The target is a GIY-YIG nuclease family protein from Flavobacteriaceae: MKTLYILFSQSANQFYTGMTSDLEERLKKHRAGAYKNAFTKKAKDWEVVLKYHCLHTKDARYLEQFIKRMKSKKFISKVINDPEILTSILQNRF

The starting binder is a nanobody, numbered sequentially along its chain: QVQLVESGGGSVQAGGSLRLSCAASGVTFSDYYMGWFRQAPGKQREFVAAIGRSGSYKYYADSVKGRFTITRDNAKNTMYLQMDSLKPEDTAVYYCNARLDATAGTIRRYWGQGTQVTVSS

Co-folded model of the target and the binder:
């Protein structure tokens, strides 16, 4: 099982999209700066604003790539408010 | 069981202000992503504003941005909507909404019973 997650930083006014099998461990590493070149090192106030649990790793990866390619704060905000959008994206993938 | 109760609705003249509250019980409030929706007579329910679990993330519909402010006080298990510069088109029943984490194919939302806001010219 994989979790698609979105973080928000108020100080950076930015989102980060990722996927993981253990979100709590991943969050600890982000906050500690354990990922040397990670985007999330820009701030220390990252908050989880979406968790979307997927049964299959390929689904979480597909959604992560989809969101990252969109490069749109407006789209990310829509997804946070209406995660059913993610379900529709998966269903329309064939 | 999640229970959400809205309050603070009423009648006001255009240009006026109201503050809505949504009190939550039966839950760990700080675990919930919260929001406000509204429904005018003969129209579909529409999104108004949302707030993340800590209160840092906020998002507004374009029609209310700059006029409405969403906040939450997790110690009081309450979310607020400050509505300033009200217009007649803001007339609607306002609903509080709560949501936890999503699972593919399953997203559970909880709704309050709504509070009426009426804005006259």
């Amino acid at each position: 099982m994989k979790t698609l997650y979105i973080l928000f930083s108020q100080s950076a006014n930015q989102f980060y999209t990722g996927m993981t099998s253990d979100l709590e461990e991943r969050l600890k590493k982000h906050r500690a700066g354990a990922y040397k070149n990670a985007f999330t090192k820009k701030a220390k106030d990252w908050e989880v604003v979406l968790k979307y649990h997927c049964l299959h790793t390929k689904d979480a990866r597909y959604l992560e790539q989809f969101i990252k390619r969109m490069k749109s704060k407006k789209f990310i905000s829509k997804v946070i408010n209406d995660p059913e959008i993610l379900t529709s994206i998966l269903q329309n993938r064939f | 069981q999640v229970q959400l109760v809205e309050s603070g609705g009423g009648s006001v003249q255009a240009g006026g202000s109201l503050r809505l509250s949504c009190a939550a019980s039966g839950v760990t409030f700080s675990d919930y992503y919260m929001g406000w929706f509204r429904q005018a007579p003969g129209k579909q329910r529409e999104f108004v504003a949302a707030i993340g679990r800590s209160g840092s993330y906020k998002y507004y519909a374009d029609s209310v941005k700059g006029r409405f402010t969403i906040t939450r006080d997790n110690a009081k298990n309450t979310m607020y909507l400050q509505m300033d510069s009200l217009k007649p088109e803001d007339t609607a029943v306002y609903y509080c909404n709560a949501r936890l984490d999503a699972t593919a194919g399953t997203i559970r939302r909880y709704w309050g019973q709504g509070t009426q806001v009426t804005v006259s010219s």

All structures here are predicted, and every binding outcome is computed from them rather than measured.

What do the binder edits p.Gly55Ile and p.Ile107Asn do to predicted affinity? They lower it. In the starting design, Gly55 in CDR2 grazes the target's Glu47, while Ile107 in CDR3 rests against its Pro83 and Glu84. The mutant cannot be placed reliably on the target. Crowding at 55 or the loss of a hydrophobic contact at 107 could be responsible, and neither edit is kept.

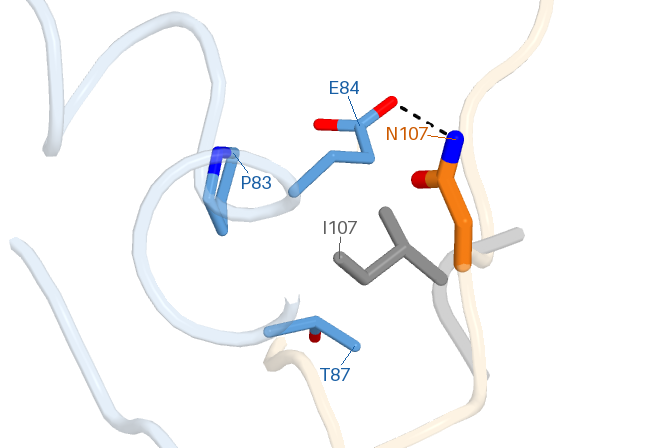
The site of p.Ile107Asn, with the old side chain in gray, the new one in orange, and target residues Pro83, Glu84 and Thr87 in blue. In every panel, a dashed line is a polar contact in that particular model; the discussion ignores those that don't recur across predictions.

How is a mutant with p.Asp101Glu and p.Gly105Pro expected to compare with the best design so far? It is likely comparable. In CDR3, the longer Glu101 keeps aspartate's salt bridge to the target's Lys51 and adds a hydrogen bond to its His53. Position 105 stays peripheral, and the binder's Ala102 loses contact with the target's Pro83. Either acid seems to serve, and the edits are set aside.

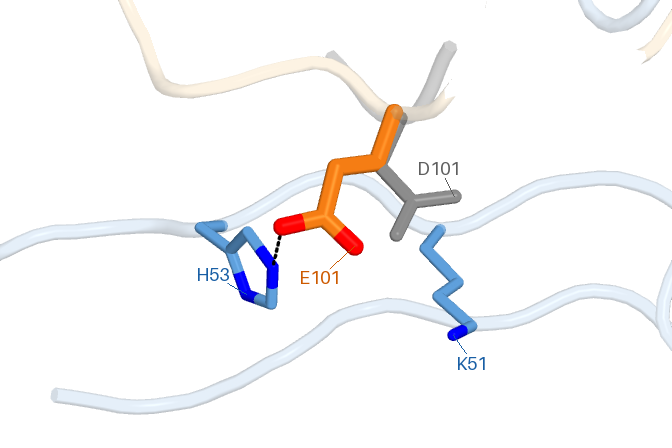
The edit p.Asp101Glu beside target residues Lys51 and His53.

Is predicted binding preserved, improved or reduced following p.Gly105Ser and p.Arg109Leu? It is greatly reduced, and both are dropped. Arg109 in CDR3 forms a salt bridge with the target's Glu84 and a hydrogen bond to its Asn81 backbone, neither of which a leucine side chain can supply. Gly105 only brushes the target's Tyr52 and Thr87, but serine might alter the loop's shape. With no dependable model of this complex, the cause stays open.

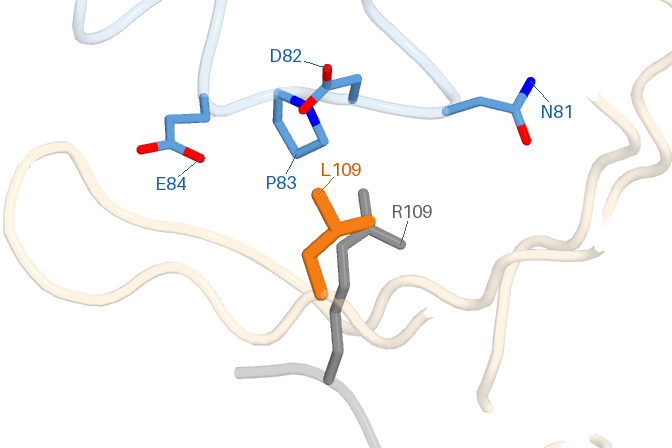
The edit p.Arg109Leu with target residues Asn81, Asp82, Pro83 and Glu84.

Are p.Arg99Lys and p.Gly105Ser harmful or helpful to the modelled complex? They are harmful. Arg99 in CDR3 hydrogen-bonds to the backbone of the target's Ile80 and lies against its Pro83. Lysine keeps the charge but lacks arginine's reach and flat end group. That may matter, but the mutant's placement is uncertain and Ser105 is again a suspect. Neither edit goes forward.

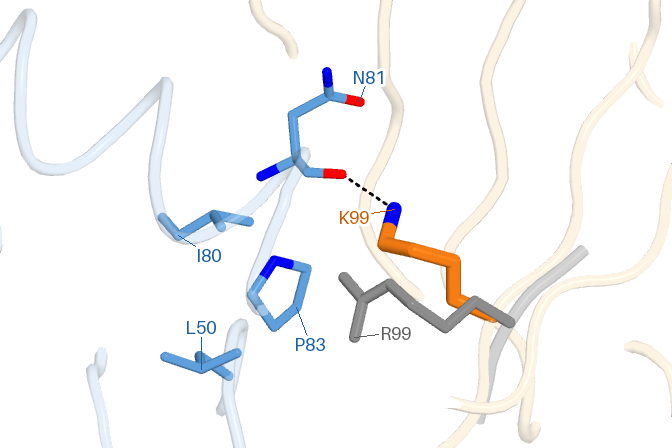
The edit p.Arg99Lys with target residues Leu50, Ile80, Asn81 and Pro83.

Is p.Ser56Tyr likely to harm binding? No, it is predicted to be neutral. Ser56 in CDR2 touches the target's Gln10 and hydrogen-bonds to it. Tyrosine keeps the contact without the bond, suggesting that this bond contributes little and that there is room for a ring. Serine stays.

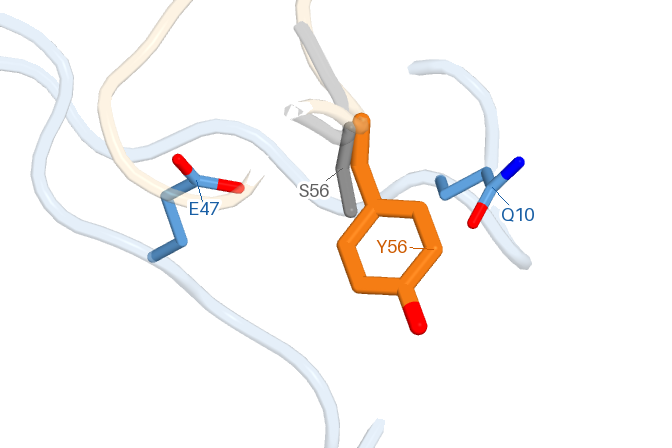
The edit p.Ser56Tyr near target residues Gln10 and Glu47.

What does p.Tyr57Asn do to predicted affinity? It lowers it sharply. Tyr57 in CDR2 sits against a hydrophobic patch formed by the target's Phe8, Phe15, Val49 and Ile80, and hydrogen-bonds to its Ser77. With asparagine, no convincing bound arrangement emerges, probably because a small polar side chain cannot cover that patch. This lone edit shows the tyrosine's importance directly, and Tyr57 is retained.

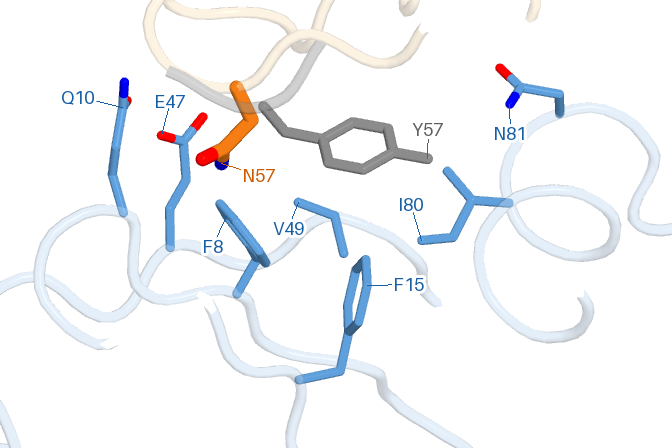
The edit p.Tyr57Asn among target residues including Phe8, Phe15, Val49 and Ile80.

What binding outcome is expected from p.Ile107Val, relative to the best design so far? A comparable one. Valine is smaller but still branched and hydrophobic, and it still meets the target's Pro83 and Glu84. Over in CDR2, Ser54 loses its backbone hydrogen bond to the target's Glu47 and Ser56 lets go of the target's Gln10, at no evident cost. The edit is not adopted.

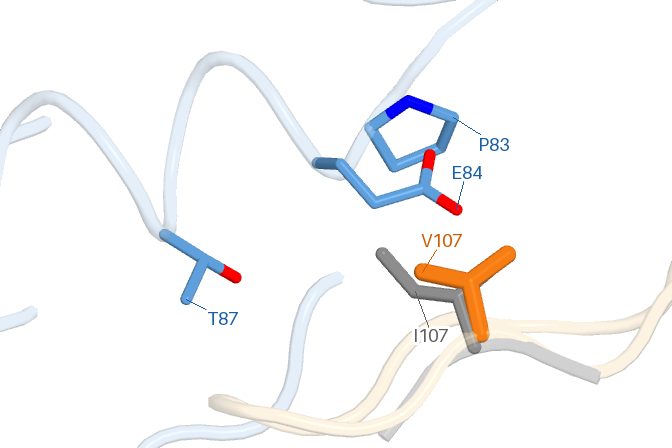
The edit p.Ile107Val with target residues Pro83, Glu84 and Thr87.

Do p.Arg53Leu and p.Ser54Asn leave predicted binding preserved, improved or reduced? It is preserved. Both original CDR2 residues hydrogen-bond to the target's Glu47, but Arg53 also puts a positive charge near the target's Lys51. Leu53 makes no lasting contact, and Asn54 only skims Glu47. Relief from repulsion may offset the lost bonds. The starting design stands.

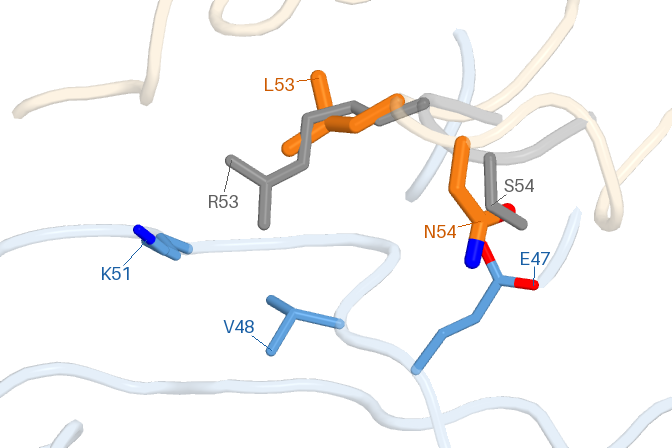
The edits p.Arg53Leu and p.Ser54Asn with target residues Glu47, Val48 and Lys51.

Do p.Gly52Asn and p.Arg99Trp harm or help the predicted complex? They harm it severely. Gly52 in CDR2 lies just within reach of the target's Glu47, and a side chain there might distort the loop. Bulky tryptophan, meanwhile, may not fit where Arg99 meets the target's Ile80 and Pro83. The model is too uncertain to separate these explanations, and both edits are discarded.

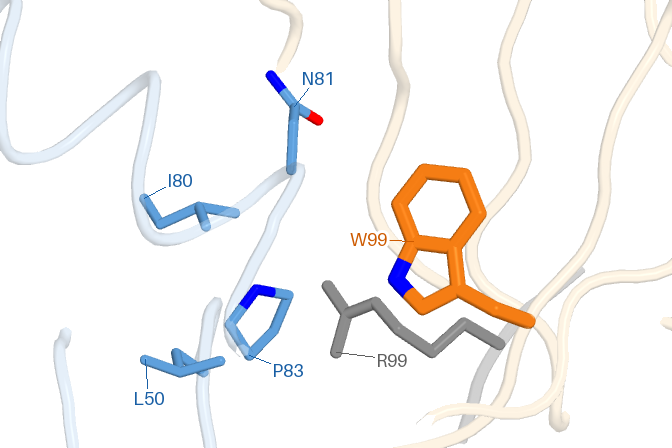
The edit p.Arg99Trp with target residues Leu50, Ile80, Asn81 and Pro83.

Are p.Ser54Asp and p.Ile107Leu likely to harm binding? Yes, they are predicted to weaken it. Aspartate puts a negative charge where serine hydrogen-bonds to the target's Glu47, inviting repulsion. Leucine branches differently from isoleucine and may fit less well against the target's Pro83 and Glu84. Both are inferences, since the mutant has no trustworthy placement, and the pair is dropped.

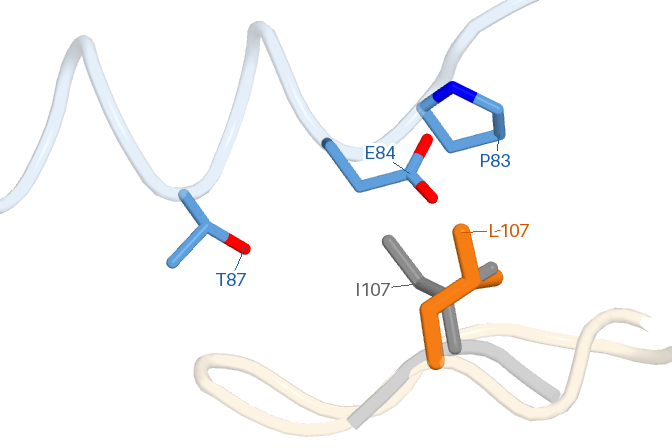
The edit p.Ile107Leu with target residues Pro83, Glu84 and Thr87.

What does p.Thr103Leu do to affinity? Nothing meaningful; predicted affinity holds steady. Thr103 in CDR3 only grazes the target's Tyr52 and His53, and leucine grazes His53 alone, while the binder's Ala102 slips off the target's Pro83. The extra hydrophobic bulk seems to find nothing to fill, and threonine stays.

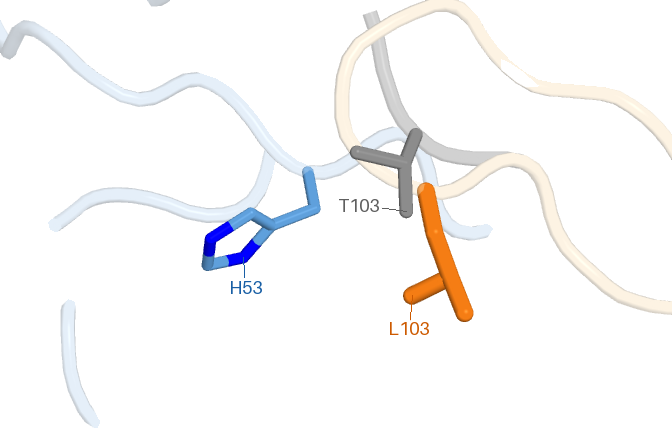
The edit p.Thr103Leu beside target residue His53.

How should p.Arg53Ile with p.Ala104Met compare with the best design so far? Predicted binding is much the same. In CDR3, Met104 keeps alanine's contact with the target's Tyr52 and its backbone hydrogen bond with the target's His53, and also reaches target residues Asp59 and Leu90. In CDR2, Ile53 disengages, Ser54 loses its backbone bond to the target's Glu47, and Ser56 switches from the target's Gln10 to Glu47. Gains in one loop may cancel losses in the other. Neither edit is kept.

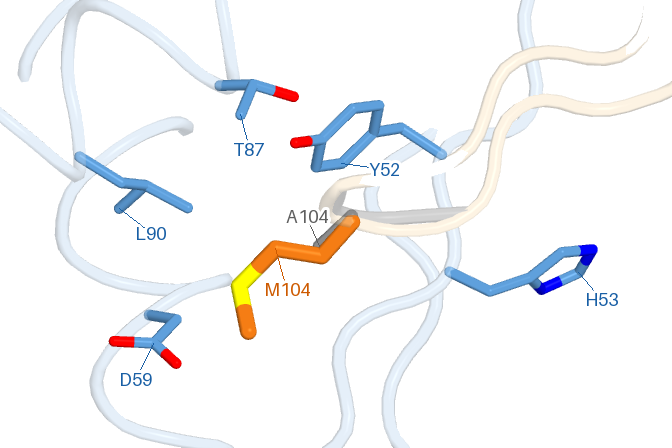
The edit p.Ala104Met with target residues Tyr52, His53, Asp59, Thr87 and Leu90.

Is computed binding preserved, improved or reduced following p.Gly55Arg and p.Ile107Val? It is reduced, so both are left behind. Val107 again meets the target's Pro83 and Glu84, and Ser56 again loses the target's Gln10. Since the valine edit is neutral alone, suspicion falls on Arg55, which gives up glycine's light touch on the target's Glu47 and finds no stable partner. The contacts explain little here; the loop may need glycine's flexibility.

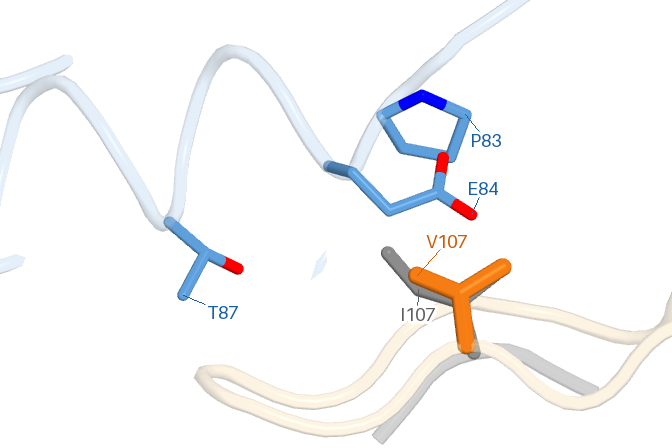
The edit p.Ile107Val in this mutant, with target residues Pro83, Glu84 and Thr87.

Is p.Arg53Pro harmful or helpful to the modelled complex? It is helpful, and this mutant becomes the best design so far. Proline only brushes the target's Glu47 and Val48, and the backbone hydrogen bonds from binder positions 53 and 54 to Glu47 disappear. So does the like charge near the target's Lys51. Yet leucine and isoleucine, each alongside another edit, also remove that charge without a gain, so proline's rigid ring may additionally hold CDR2 in a useful shape.

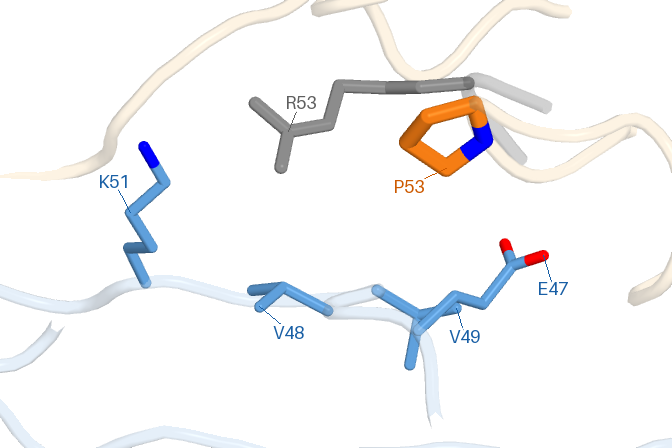
The edit p.Arg53Pro with target residues Glu47, Val48, Val49 and Lys51.

Is p.Thr103Ser, added to the Pro53 design, likely to harm binding? No, the prediction is neutral. Serine keeps threonine's faint contacts with the target's Tyr52 and His53 and adds an equally faint one with its Thr87. As with leucine, the side chain here seems to matter little, and the edit is not carried forward.

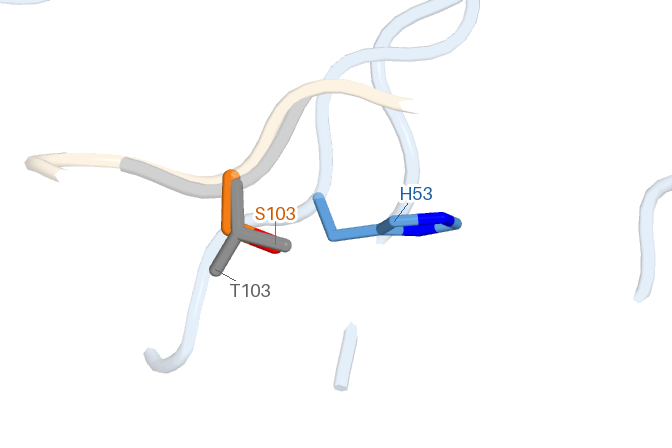
The edit p.Thr103Ser beside target residue His53.

What do p.Ser54Met and p.Arg109Tyr do to the predicted affinity of the Pro53 design? They raise it, and both are kept. Met54 trades serine's side-chain hydrogen bond to the target's Glu47 for a backbone bond and close packing. The binder's Pro53 now also leans on Glu47, and the backbones of Gly55 and Ser56 bond to it, though Ser56 loses its bond to the target's Gln10. Tyr109 gives up arginine's links to the target's Asn81 and Glu84 and merely skims its Pro83, so that salt bridge is dispensable here. The closer wrap of CDR2 around Glu47 plausibly explains the gain, but neither edit is tested alone.

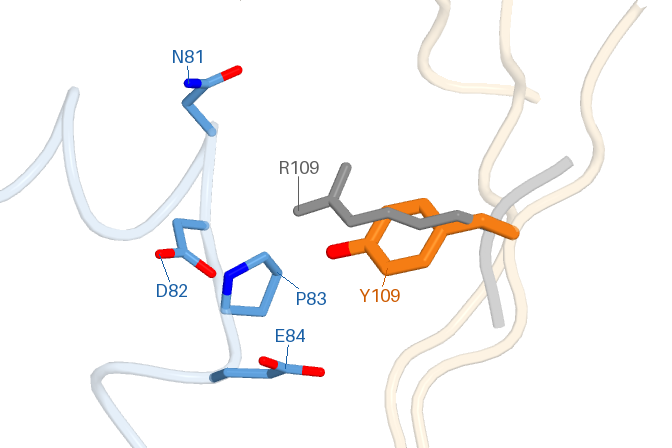
The edit p.Arg109Tyr with target residues Asn81, Asp82, Pro83 and Glu84.

What is expected of p.Asp101Arg, relative to the best design so far? Predicted binding is heavily impaired. In this design, Asp101 nestles against the target's Lys51 and His53, with a salt bridge to the first and a hydrogen bond to the second. Arginine instead sets a positive charge beside Lys51. The binder's Ala102 loses its backbone bond with that lysine, and Pro53 and Gly55 lose their hold on the target's Glu47. Repulsion appears to unsettle both loops, and aspartate stays.

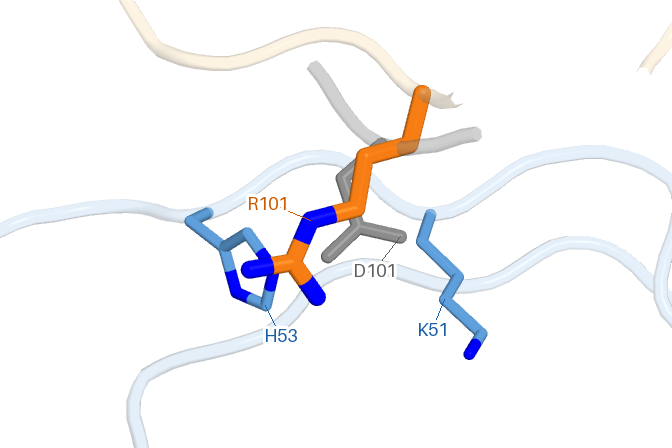
The edit p.Asp101Arg beside target residues Lys51 and His53.

The best design overall carries p.Arg53Pro, p.Ser54Met and p.Arg109Tyr. It is predicted to bind far better than the start, with moderate confidence in the modelled interface. Its sequence is: QVQLVESGGGSVQAGGSLRLSCAASGVTFSDYYMGWFRQAPGKQREFVAAIGPMGSYKYYADSVKGRFTITRDNAKNTMYLQMDSLKPEDTAVYYCNARLDATAGTIRYYWGQGTQVTVSS

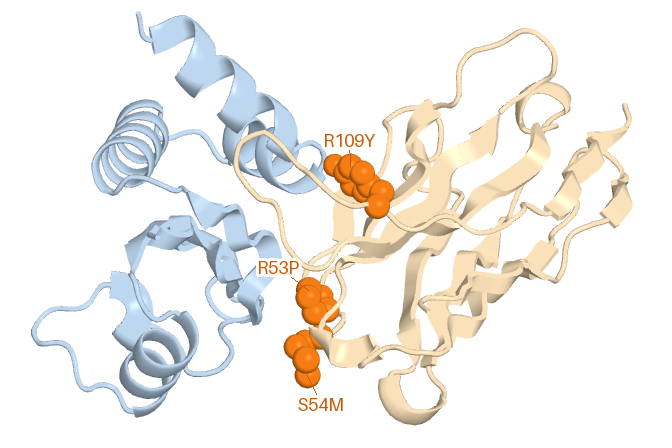
The whole final complex, with the target in pale blue, the binder in pale orange, and the side chains changed by p.Arg53Pro, p.Ser54Met and p.Arg109Tyr as orange spheres.

What, then, does this target want from a binder? The predictions most clearly favor tyrosine at binder position 57, covering the target's Phe8, Phe15, Val49 and Ile80, and an acid at 101, facing its Lys51 and His53. In CDR2 they favor proline at 53, glycine at 55 and a backbone that offers hydrogen bonds to the target's Glu47, as seen with Met54 when paired with Tyr109. In CDR3, the best design pairs the backbones of Ala102 and Ala104 with the target strand carrying Lys51 and His53. It also keeps Arg99 against the target's Ile80 and Pro83, and a branched hydrophobic residue at 107, where valine serves as well as isoleucine. Binder positions 56, 103 and 104 tolerate the replacements tried, without a net gain.

The predictions argue most strongly against a small polar residue at 57 and a positive charge at 101. On the weaker evidence of paired edits, they also discourage bulk at 55, an acid at 54, serine at 105, asparagine or leucine at 107, leucine at 109, and replacing the binder's Gly52 or Arg99.